Editing a minibinder against NADH:ubiquinone oxidoreductase

The target is NADH:ubiquinone oxidoreductase from Chloroflexota, possibly a single domain of it.

Target sequence: MSRRQAPKVFRVNAGSCGACDVEIEAAVAAGGLAWAASPADADALLLTGPITPGVRPAVDALLAEVGEQVPLIAIGRCAIDGHPYGQGGLAERPEIDALLKLDGSPPSPSEIAKAVRAALAERRRETR

Starting binder sequence: DYLKNIKLQYKEMKKSKRYRPYAKEFLKLGKKAIKENPGEKLYNIYFGIMNVIIKKVAKKLKSQ

All structures and binding effects here are computational predictions, with no experimental measurements behind them.

The first mutant is Leu61Lys, in the binder's third helix, where leucine rests against target Val22. The predicted effect is neutral, and the parent sequence stays. Lysine forms a salt bridge with target Glu23, which may just offset the lost hydrophobic contact.

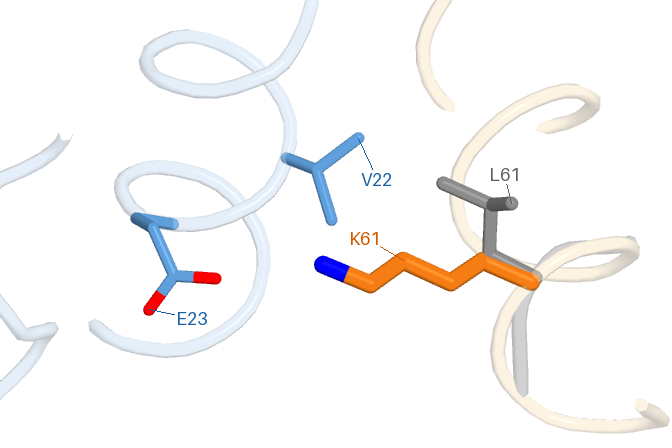
Leu61Lys near target Val22 and Glu23, with the old side chain gray, the new one orange and target residues blue. Each close-up shows one of several predicted models, with close polar atoms joined by dashes; the text follows the consensus of the predictions, so the two can differ.

Next comes Glu12Gln + Lys41Trp + Met50Ile. Glu12, in the first helix, grazes target Thr52 and Gly54; Lys41, in a loop, pairs with target Glu65; Met50, in the third helix, lies against target Asn13. The combination is predicted to be deleterious and is dropped. The mutant cannot be placed reliably on the target. Losing the salt bridge could matter, but no single edit can be blamed.

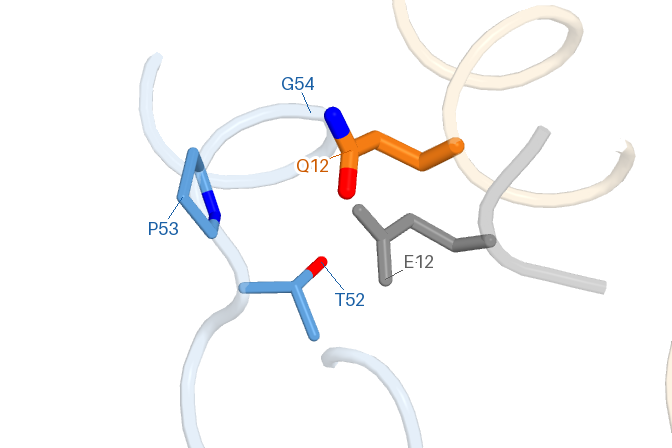
Glu12Gln beside target Thr52, Pro53 and Gly54.

Tyr43Phe removes the hydroxyl from a third-helix ring that meets target Pro39, Ala61, Leu62 and Glu65. The modelled interface is essentially unchanged, so tyrosine stays. Phenylalanine keeps those neighbours and adds target Ala58, suggesting that the hydroxyl is dispensable on this mostly nonpolar patch.

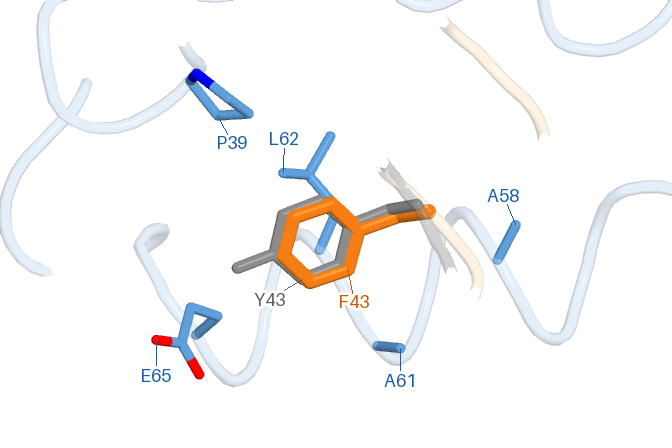
Tyr43Phe among target Pro39, Ala58, Ala61, Leu62 and Glu65.

Ile54Asp alters a third-helix residue lying against target Arg11, Asn13 and Asp21. The modelled interface improves, and this mutant becomes the parent sequence. Aspartate makes a salt bridge with Arg11 and a hydrogen bond with Asn13, while binder Asn51 gains a hydrogen bond to the Arg11 backbone. Giving these polar groups partners probably outweighs the like charge of nearby Asp21 and some contacts lost elsewhere, including binder Tyr19's hydrogen bond to Asp21.

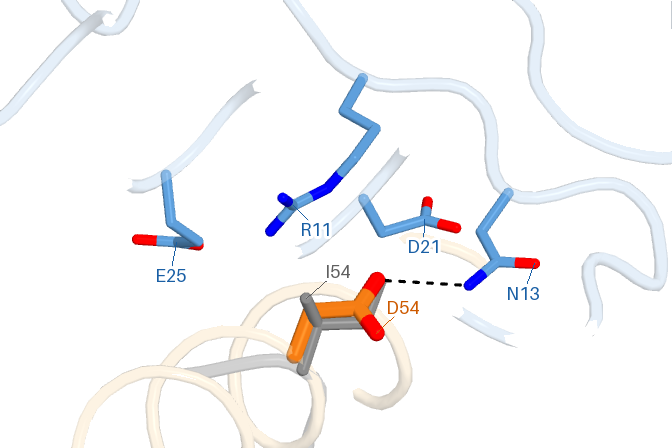
Ile54Asp with target Arg11, Asn13, Asp21 and Glu25.

One turn along, Ala58Tyr enlarges a binder residue that touches only target Glu25. The predicted effect is positive, and the edit is carried forward. Tyrosine spreads over target Glu25, Ala26 and Ala29, so its ring likely covers helical surface that alanine cannot reach.

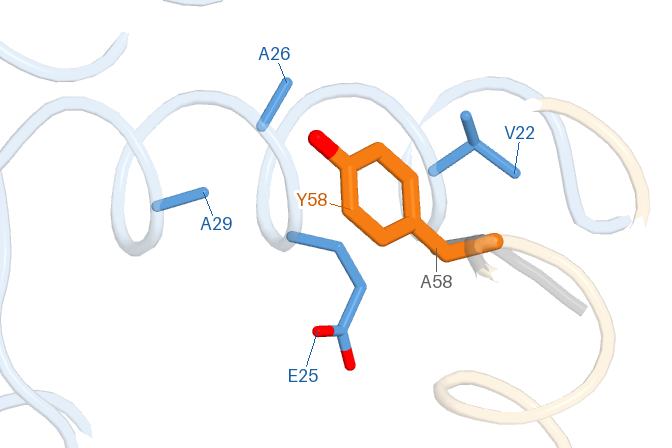
Ala58Tyr with target Val22, Glu25, Ala26 and Ala29.

In a binder loop, Ser16Asn replaces a serine that only brushes target Cys17. The edit is predicted to be neutral and is not kept. Asparagine skims the target's Ser16 and Cys17, apparently too lightly to matter.

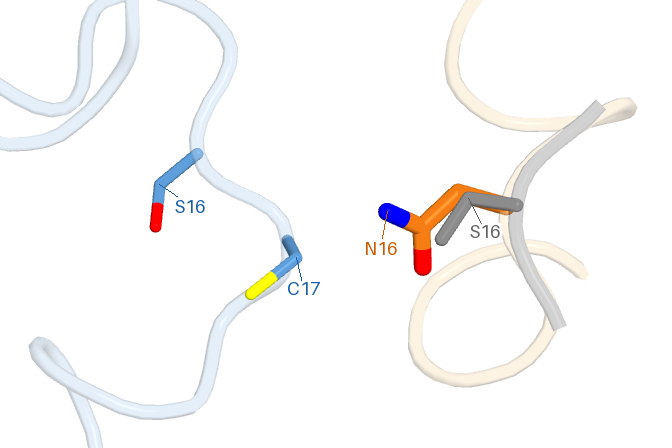
Binder Ser16Asn near target Ser16 and Cys17.

Leu61Lys now returns in the current parent sequence, where leucine still contacts target Val22. The predicted effect is neutral, and leucine remains. This time lysine finds no lasting partner, which suggests that neither the Val22 contact nor the earlier salt bridge contributes much.

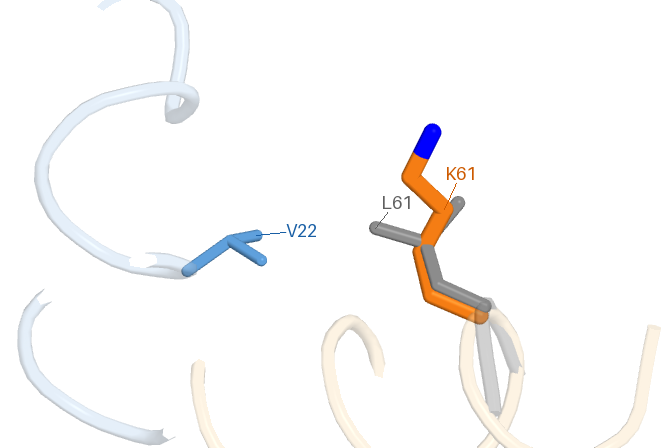
Leu61Lys beside target Val22.

Tyr58Arg exchanges the ring lying over target Glu25, Ala26 and Ala29 for a flexible, positive side chain. The modelled interface deteriorates sharply, and tyrosine is retained. Arginine touches target Val22, Glu25 and Ala26, but loses Ala29 and forms no salt bridge with Glu25. An unpaired charge is probably a poor fit for this partly nonpolar surface.

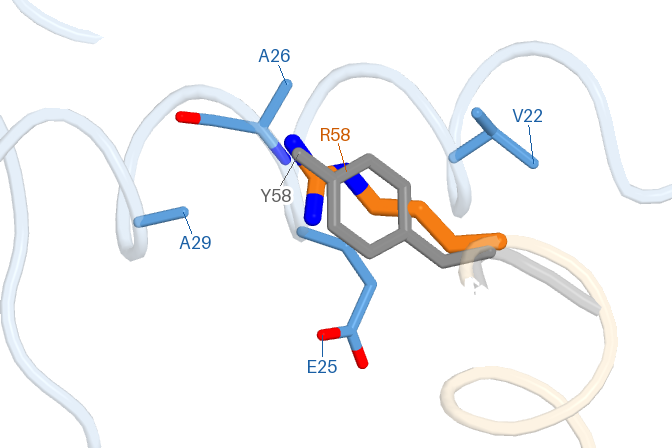
Tyr58Arg with target Val22, Glu25, Ala26 and Ala29.

The next mutant is Asn5Leu + Phe47Trp + Asp54Arg. Asn5, in the first helix, skims target Pro53, Gly54 and Pro57. Phe47, in the third, nestles among target Phe10, Val12, Asn13, Val55, Ala58, Val59 and Leu62, and Asp54 pairs with target Arg11 and Asn13. The predicted effect is strongly negative, so the parent sequence stands. No dependable binding arrangement emerges. Tryptophan may crowd the hydrophobic site and arginine may repel Arg11, but their effects cannot be separated.

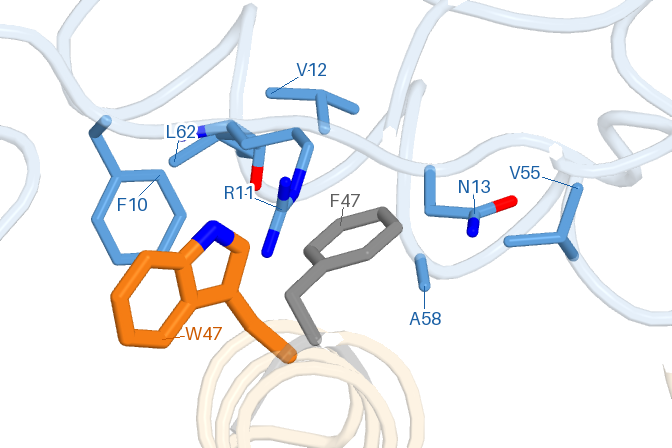
Phe47Trp, with the mutant laid onto the earlier design's pose, among target Phe10, Val12, Val55, Ala58 and Leu62.

Asp54Ser, on its own, replaces the carboxylate that engages target Arg11 and Asn13. It is predicted to be highly deleterious and is discarded. The binder adopts a different pose, with serine hydrogen-bonding to the backbone of target Cys17 and touching Gly18. This suggests that aspartate helps fix the binder's position in a way that a short, uncharged polar group cannot.

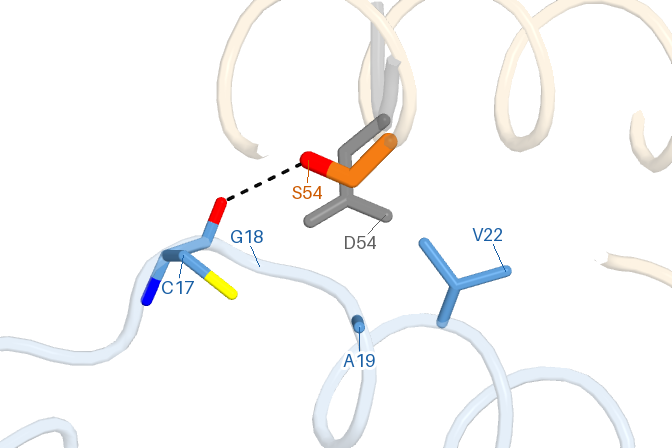
Asp54Ser, with the old binder laid onto the new pose, near target Cys17, Gly18, Ala19 and Val22.

Lys55Ala trims a third-helix lysine that forms a salt bridge with target Glu25 but also sits near the like-charged target Arg11. The modelled interface holds level, and lysine stays. Alanine's link to Glu25 is a backbone hydrogen bond. Removing an attraction and a repulsion together may roughly cancel.

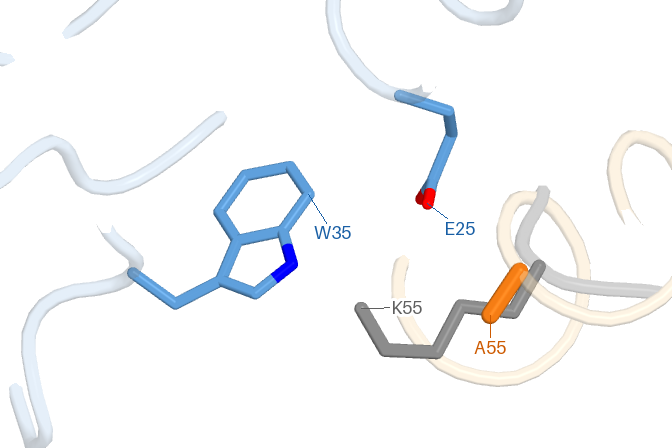
Lys55Ala beside target Glu25 and Trp35.

Tyr19Leu changes a binder loop residue that hydrogen-bonds to target Asn13 and leans on Cys17 and Gly18. The predicted effect is negative, so the parent sequence keeps its tyrosine. Leucine retains only the Cys17 contact, and its shorter reach and lack of a hydroxyl probably explain the loss.

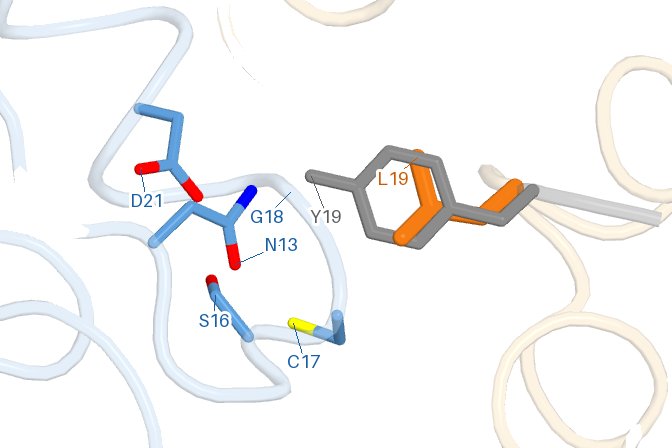
Tyr19Leu with target Asn13, Cys17, Gly18 and Asp21.

Ser16Leu + Asp54Lys + Lys55Ser alters the binder's light touch on target Cys17, its pairing with Arg11 and Asn13, and its salt bridge to Glu25, respectively. The modelled interface deteriorates severely, and none of the edits is kept. The mutant's placement is uncertain. Lysine at 54 is the likeliest cause, since serine there is also costly whereas other edits at 16 and 55 are tolerated, but it is not tested alone.

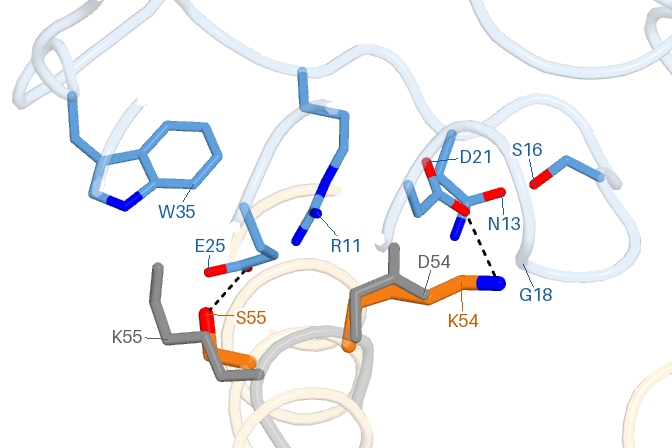
Asp54Lys + Lys55Ser near target Arg11, Asn13, Asp21, Glu25 and Trp35.

Asn5Ser + Gln9His + Tyr43Phe follows. In the first helix, Asn5 brushes target Pro53, Gly54 and Pro57, and Gln9 grazes target Gly15 and Thr52; Tyr43 contacts target Ala58, Ala61, Leu62 and Glu65. The set is predicted to be beneficial and becomes the parent sequence. Ser5 remains in light contact, His9 settles against Gly54, and Phe43 adds target Pro39. Binder Leu8 also reaches Pro53, while binder Glu12 hydrogen-bonds to Thr52 and the Gly54 backbone. A closer fit of the first helix is a plausible reason, as Tyr43Phe alone is neutral in the starting design, but no individual edit can take the credit.

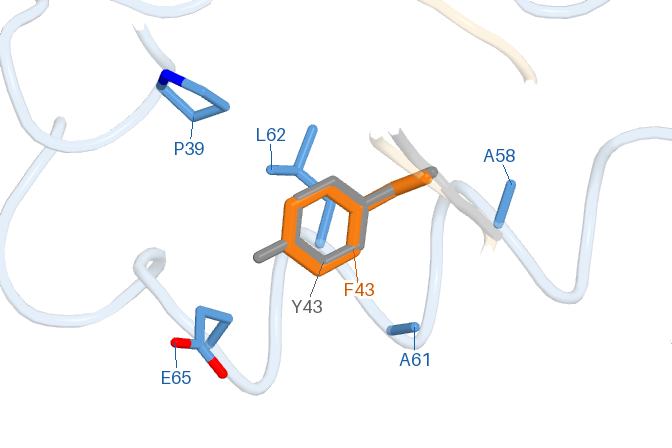
Tyr43Phe with target Pro39, Ala58, Ala61, Leu62 and Glu65.

Tyr46Leu replaces a third-helix ring that touches target Gly54, Val55 and Ala58 and hydrogen-bonds to the Gly54 backbone. The modelled interface improves, and the edit joins the parent sequence. Leucine contacts only Val55, but binder Ser5 now bonds to the Gly54 backbone, His9 moves onto Val55 and Phe47 regains target Asn13. The smaller side chain may let its neighbours settle, though Leu8 loses Pro53 and Glu12 loses its bond to Thr52, so the contacts do not fully explain the gain.

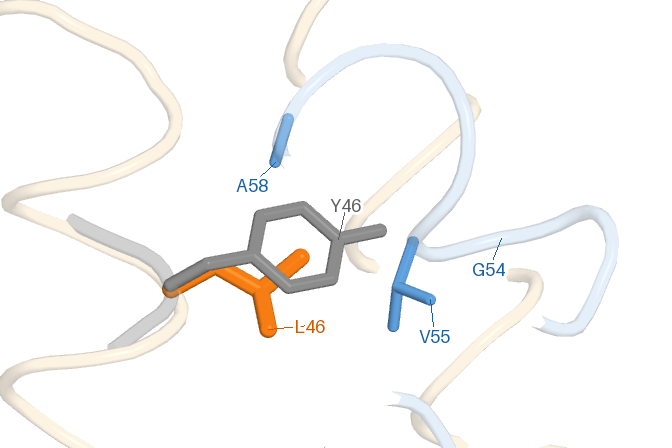
Tyr46Leu beside target Gly54, Val55 and Ala58.

Phe43Leu shrinks the binder side chain spanning target Pro39, Ala58, Ala61, Leu62 and Glu65. The predicted effect is negative, and phenylalanine stays. Leucine reaches neither Pro39 nor Glu65, and binder Phe47 loses target Val55. This patch seems to need the breadth of an aromatic ring.

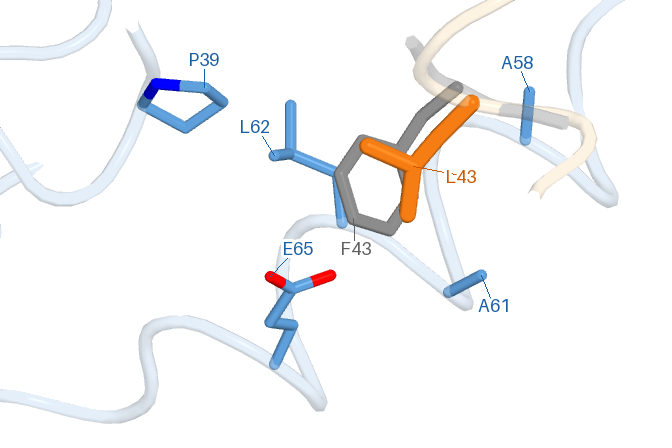
Phe43Leu among target Pro39, Ala58, Ala61, Leu62 and Glu65.

The best design overall carries Asn5Ser + Gln9His + Tyr43Phe + Tyr46Leu + Ile54Asp + Ala58Tyr. Its interface is modelled with confidence and is predicted to be far better than the starting one.

Final binder sequence: DYLKSIKLHYKEMKKSKRYRPYAKEFLKLGKKAIKENPGEKLFNILFGIMNVIDKKVYKKLKSQ

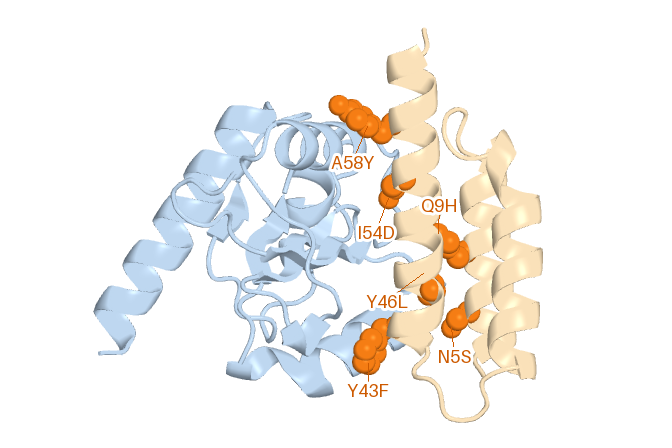
The final complex, with the target pale blue, the binder pale orange and side chains that differ from the start as orange spheres.

For this target, the predictions favor a binder whose third helix combines hydrophobic coverage with a well-placed negative charge. They favor aspartate at 54, facing target Arg11 and Asn13 and supported by binder Asn51; tyrosine at 58, over target Glu25, Ala26 and Ala29; an aromatic ring at 43, between target Pro39 and Leu62; and leucine over tyrosine at 46, beside target Val55. Binder Phe47 fills the hydrophobic site around target Phe10, Val12 and Leu62, though it is never varied alone. Outside that helix, they favor Tyr19 reaching target Asn13, while Ser5 and His9, adopted as part of a set, meet target Gly54 and Val55. Binder positions 16, 55 and 61 tolerate the single edits tried. The predictions argue against serine at 54, arginine at 58 and leucine at 19 or 43, and, on the evidence of combined edits only, against a positive charge at 54.